The target was a RelE/ParE family toxin from a type II toxin-antitoxin system of Sphingomonadales, possibly a single domain of it. Its binding site was largely helical, mixing acidic and hydrophobic side chains, with a few loop residues near the N-terminus.

Target sequence: MTKFRLTPEVDSDLEDIADYIIRDNPERALSFVDEVVAKFRVIGERPESFPLVEGLPWPLRSALHGNYRILFEIIDDLPHILRVIHGARDIDSLF

The starting binder was a 113-residue nanobody: QVQLQESGGGLVQAGGSLRLSCAASGNRSSLFIMGWYRQAPGKEREFVAAIIGSRTTLYADSVKGRFTISRDNAKNTVYLQMNSLKPEDTAVYYCASWSGGYWGQGTQVTVSS

Here is the predicted structure of the unmutated complex.
Amino acid sequence: MTKFRLTPEVDSDLEDIADYIIRDNPERALSFVDEVVAKFRVIGERPESFPLVEGLPWPLRSALHGNYRILFEIIDDLPHILRVIHGARDIDSLF
Amino acid sequence: QVQLQESGGGLVQAGGSLRLSCAASGNRSSLFIMGWYRQAPGKEREFVAAIIGSRTTLYADSVKGRFTISRDNAKNTVYLQMNSLKPEDTAVYYCASWSGGYWGQGTQVTVSS
């Protein structure tokens, strides 16, 4: 049973990240995406252990993995993973 | 649960071609990275090819230009087209799902000189 949902944007985000990494380190592209997907399962198990993003009008949470942030919200006790973005990006510009 | 079923192996002469198939079932995140490993007798299992999502592919140096990985998301099926086969390609080929550590039972490919 999957304890989270993914938006289509996450698939595109992961493909873009993999394309970026593959230029210099193909094996790392595989391992990094695999680690991010594993992090989705951790979020699904304990979503409230991840901090709220400050300054937003709704309860968006983030989990860190490397230089990337996994953004999600909890809807009816189920985390919905919305984006995977580089940590330097401005969250407000995405929504 | 992830389930993987390979098919398409067999005996082929050097220079020939085979197409392997892997029928997969599982949730989308568990199938996001799919690919192939192979293991020849007395050797360690080695990476052959992978596809990330729907478009990003990578290959071991030993198969670049000869093998092509692809997938049909509507059928949850991953393919390995193997051209210009050499005796050193002889191995059991395993379909794999990276995210769950799942492997199929393997399919034998034998390339005769």

Residues are numbered sequentially along each chain, not by an antibody scheme. All structures and effects on binding were computed from models of the interface, not measured. Every swap was made in the nanobody and compared with the working design, the best one up to that point.

In the first trial, F32K sharply reduced predicted affinity. Phe32 in CDR1 had rested against the target's Asp11, Leu14 and Val33, and with lysine no reliable pose emerged. Although lysine could in principle pair with aspartate, the two hydrophobic neighbours probably made this a poor place for a charge.

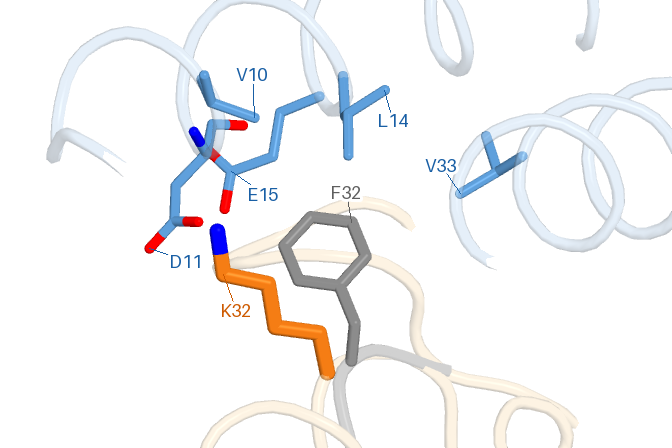
F32K laid onto the earlier pose, with the old side chain gray, the new one orange, and target residues including Asp11, Leu14 and Val33 blue. Here and below, any dashes link polar atoms that lie close in one sampled model; a bond that most other predictions lack is treated as absent in the text.

With L58R, modelled binding suffered badly. Leu58 in CDR2 had covered the target's Ile22, Pro26 and Leu30, whereas the arginine variant could not be placed with confidence. That nonpolar patch presumably offered nothing to offset the cost of stripping water from a charged group.

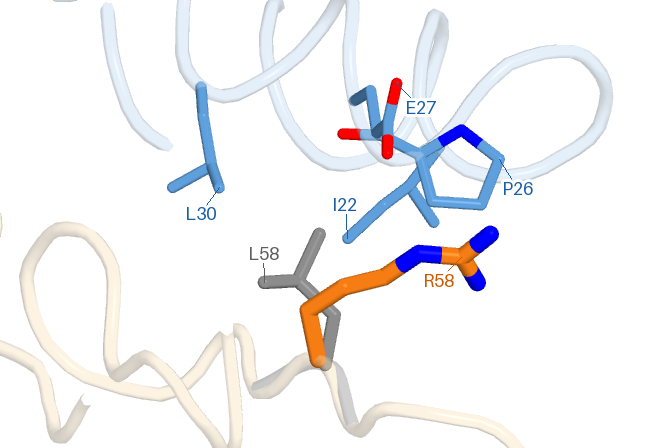
L58R laid onto the earlier pose, beside the target's Ile22, Pro26 and Leu30.

N27L put the binder far below the working design in predicted binding. Asn27 in CDR1 had formed a hydrogen bond with the target's Thr2, which a leucine side chain cannot do. The whole pose became uncertain, a larger effect than that bond alone readily explains.

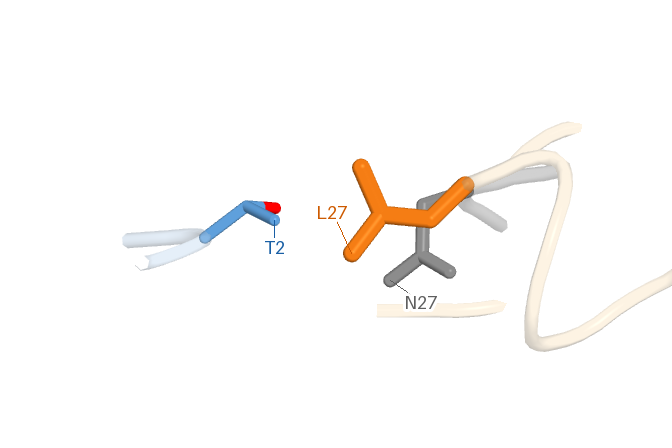
N27L beside the target's Thr2.

I33K sent computed binding steeply down. Ile33 in CDR1 had lain against the target's Val33 and Asp34, and the lysine variant found no convincing fit. As at position 32, a nearby aspartate apparently could not compensate for lost hydrophobic packing.

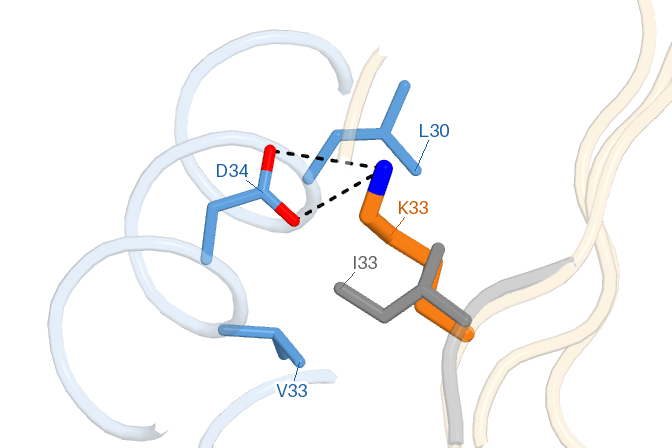
I33K with the target's Leu30, Val33 and Asp34.

Predicted affinity improved after W98V. Tryptophan and valine at this CDR3 position both only grazed the target's Leu30 and Asp34, and the binder's Leu58 lost its contact with Pro26. The contacts did not explain the gain, but Val98 entered the working design.

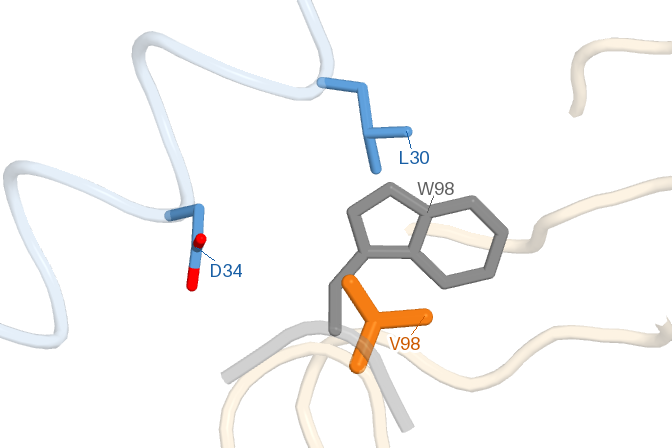
W98V near the target's Leu30 and Asp34.

On R28G, the prediction was much weaker binding. Arg28 in CDR1 had hydrogen-bonded to the backbone of the target's Leu6 and Thr7, leaned on Leu6 and formed a salt bridge with Asp11. Glycine left no dependable pose, suggesting that the arginine anchored this end of the interface.

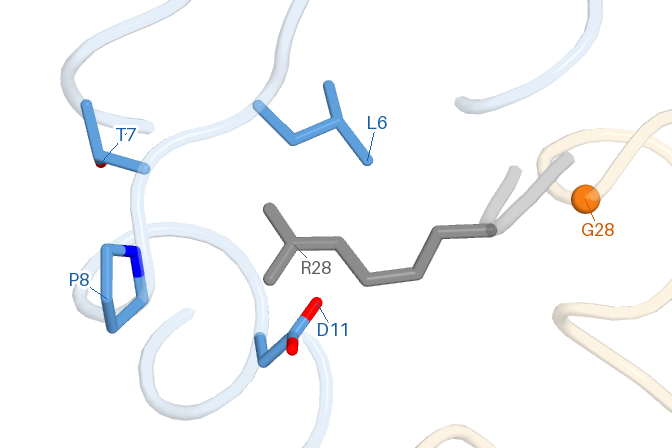
R28G with the target's Leu6, Thr7 and Asp11.

With S29Y and L58F together, the binder was predicted to fall well short of the working design. Ser29 in CDR1 had touched the target's Phe4, while Leu58 met Ile22 and Leu30. The variant's placement was unresolved. Either aromatic ring may have crowded its site, but the trial could not separate them.

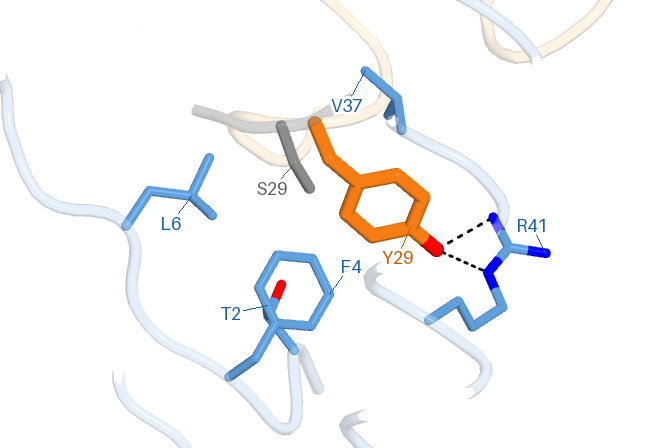
S29Y amid target residues including Phe4, Leu6 and Val37.

T56I raised computed binding greatly. Thr56 in CDR2 had made a hydrogen bond to the target's Asp19, whereas isoleucine packed against Glu15, Ala18 and Asp19. Covering the small alanine and the carbon portions of its acidic neighbours was probably worth more than a bond that water could also supply. Ile56 was carried forward.

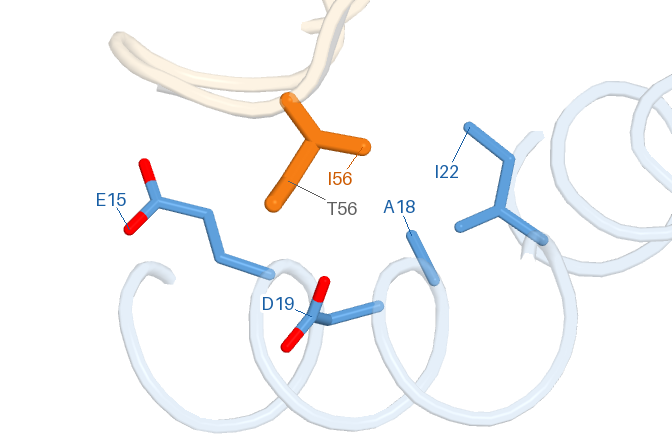
T56I with the target's Glu15, Ala18, Asp19 and Ile22.

Predicted affinity dropped heavily after I56H. In place of isoleucine's packing on the target's Glu15, Ala18 and Asp19, there was no trustworthy arrangement. Together with the threonine result, this suggested that the spot preferred aliphatic bulk to a polar group, despite the acids around it.

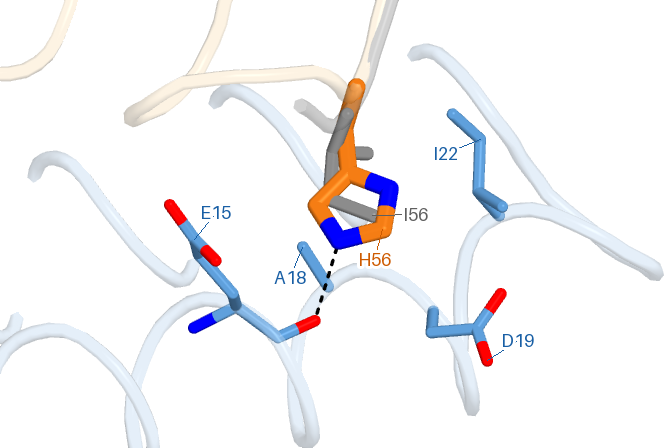
I56H with the target's Glu15, Ala18, Asp19 and Ile22.

With F32N, modelled binding suffered severely. Phenylalanine's contacts with the target's Asp11, Leu14 and Val33 again gave way to an uncertain pose. Since asparagine is neutral, the likely problem shared with lysine was the loss of a broad hydrophobic face.

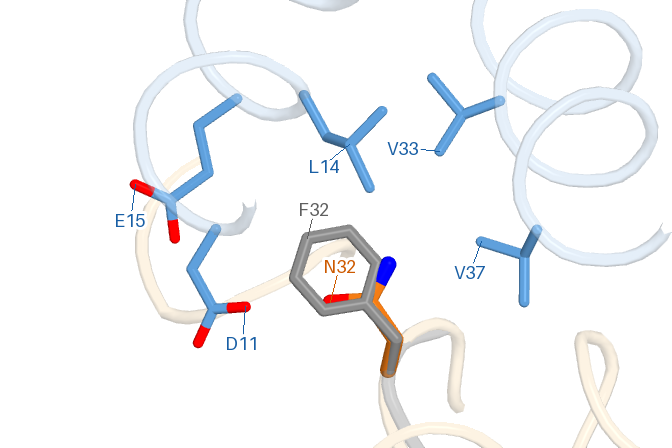
F32N laid onto the earlier pose, near the target's Asp11, Leu14 and Val33.

I33P left the binder far behind the working design in predicted binding. Proline kept isoleucine's contacts with the target's Val33 and Asp34 but lost Leu30. Elsewhere, the binder's Ala50 picked up Leu30 and its Ile52 reached Ala29, while Arg28 lost its hold on Leu6 and Thr7. Proline's constrained backbone may have shifted CDR1 and loosened that anchor.

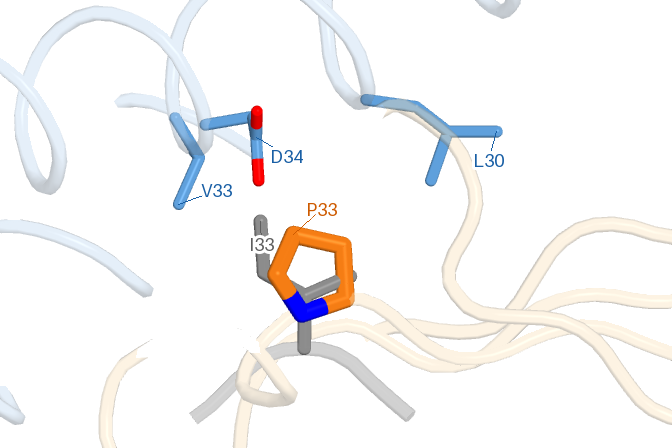
I33P with the target's Leu30, Val33 and Asp34.

N27D with G53D brought computed binding far down. Asn27 and the CDR2 residue Gly53 had been only marginally in touch with the target's Thr2 and Glu15, respectively. The binder now adopted a different pose, in which neither aspartate made a lasting contact. Repulsion from the acidic site was plausible, though neither swap could be blamed individually.

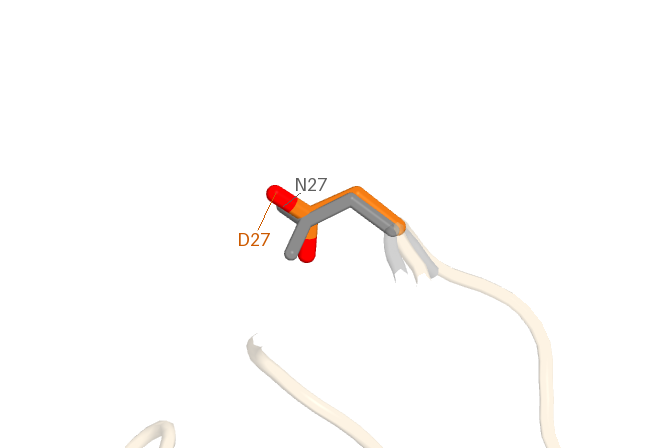
N27D with the old binder laid onto the new pose and no target residue close enough to draw.

Predicted affinity rose after T57F and L58I. Position 57 in CDR2 just brushed the target's Ile22, both before and after. Leu58 had by then been packing only on Ile22, whereas isoleucine also reached Pro26 and Leu30. Fuller coverage of that patch may have helped, but the gain belonged to the pair, and both swaps were kept.

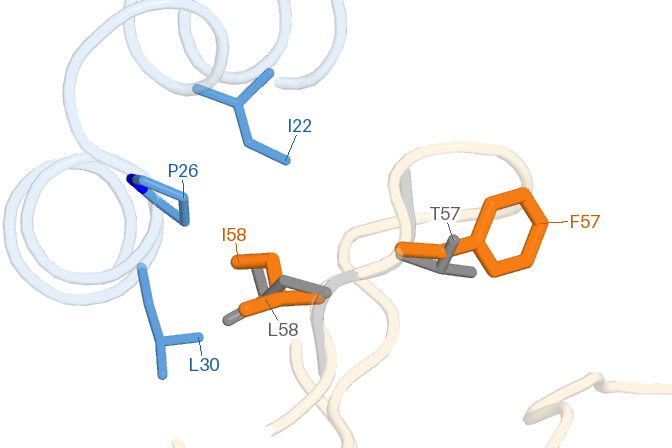
L58I and T57F with the target's Ile22, Pro26 and Leu30.

For I56V with I58M, binding was predicted to suffer greatly. Ile56 had covered the target's Glu15, Ala18 and Asp19, and Ile58 its Ile22, Pro26 and Leu30, but the variant had no secure pose. Both replacements were hydrophobic, so size or shape probably mattered at one or both positions.

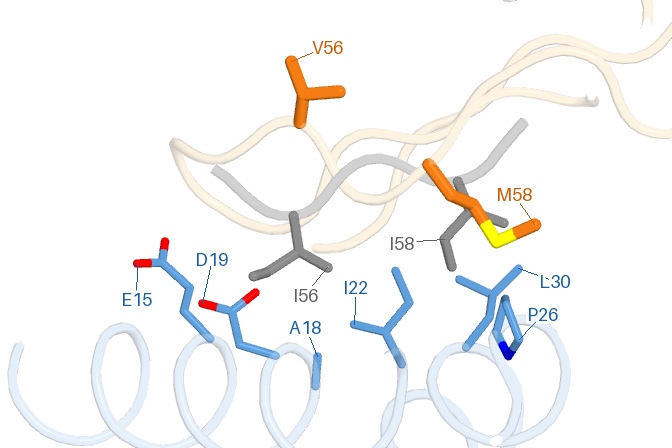
I58M and I56V with target residues including Ala18, Ile22 and Leu30.

With I33Y and I58L, the binder's predicted standing was far below the working design. Ile33 had met the target's Leu30, Val33 and Asp34, next to Ile58 on the Ile22 patch, and the variant could not be positioned reliably. Leucine had served at 58 earlier, making the bulky tyrosine the likelier cause, though it was not tested alone.

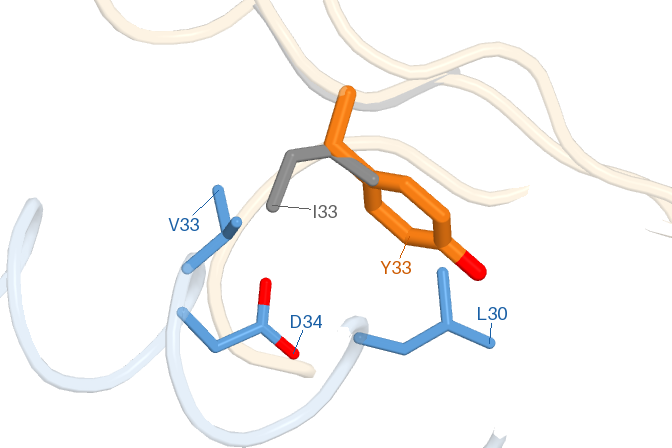
I33Y with the target's Leu30, Val33 and Asp34.

G53P lowered computed binding drastically. Gly53 had only skimmed the target's Glu15, yet proline left the pose in doubt. So faint a contact did not explain the fall, and CDR2 may have needed a backbone shape that glycine allows.

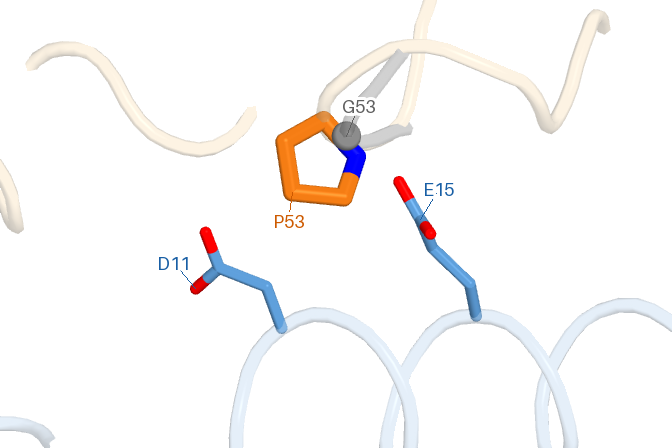
G53P near the target's Asp11 and Glu15.

Predicted affinity was much reduced after R55V. Arg55 in CDR2 had packed on the target's Glu15 and formed salt bridges with Glu15 and Asp16. Valine preserved only the packing, and the binder's Asn27 regained its hydrogen bond to Thr2. The positive charge therefore seemed to be arginine's main contribution.

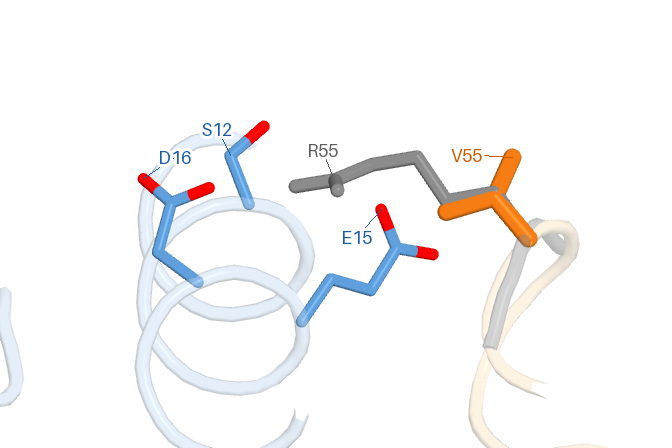
R55V with the target's Ser12, Glu15 and Asp16.

With F57I, modelled binding was essentially unaffected. Both side chains made only glancing contact with the target's Ile22, and the binder's Asn27 again gained its bond to Thr2. An aromatic ring appeared unnecessary here, but with no clear gain, Phe57 stayed.

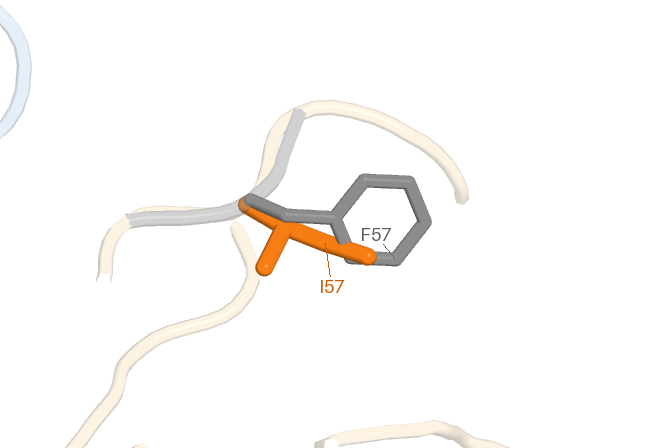
F57I, with no target residue close enough to draw.

The best design overall carried T56I, T57F, L58I and W98V. Its interface was modelled with confidence, and it was predicted to bind far better than the starting nanobody.

Final sequence: QVQLQESGGGLVQAGGSLRLSCAASGNRSSLFIMGWYRQAPGKEREFVAAIIGSRIFIYADSVKGRFTISRDNAKNTVYLQMNSLKPEDTAVYYCASVSGGYWGQGTQVTVSS

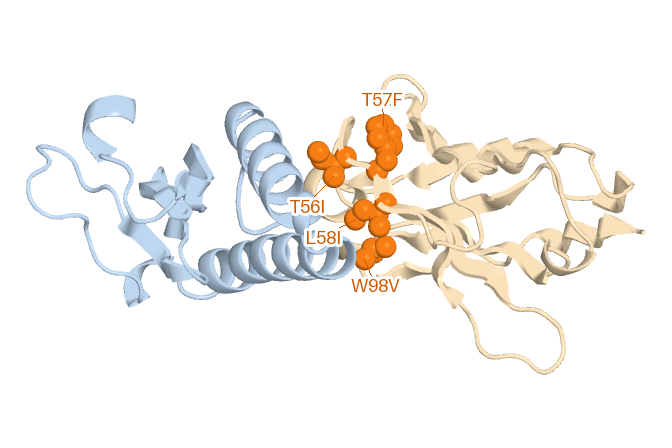
The final complex, with the target pale blue, the binder pale orange and the side chains that differ from the start as orange spheres.

For this target, the predictions favored a hydrophobic centre with positive charges at its edges. The binder's Phe32 supplied a broad nonpolar face for the target's Leu14 and Val33, Ile33 lay over Leu30 and Val33, Ile56 covered Ala18, and Ile58 spanned Ile22, Pro26 and Leu30. Arg28 held the target's Asp11 and the neighbouring loop backbone, while Arg55 paired with Glu15 and Asp16. The binder's Ala50 and Ile52 added packing, Ser54 bonded to Glu15 and the Ser99 backbone to Arg41, although these positions were never varied.

The predictions also favored valine over tryptophan at 98 and keeping Asn27 and Gly53, while position 57 accepted either phenylalanine or isoleucine. They argued against polar or charged side chains at the hydrophobic positions, even beside an acid, against proline at 33 or 53, and against removing either arginine. Less certainly, since these swaps came in pairs, they disfavored added aspartates, aromatic bulk at 29, 33 or 58, and reshaping the isoleucines at 56 and 58.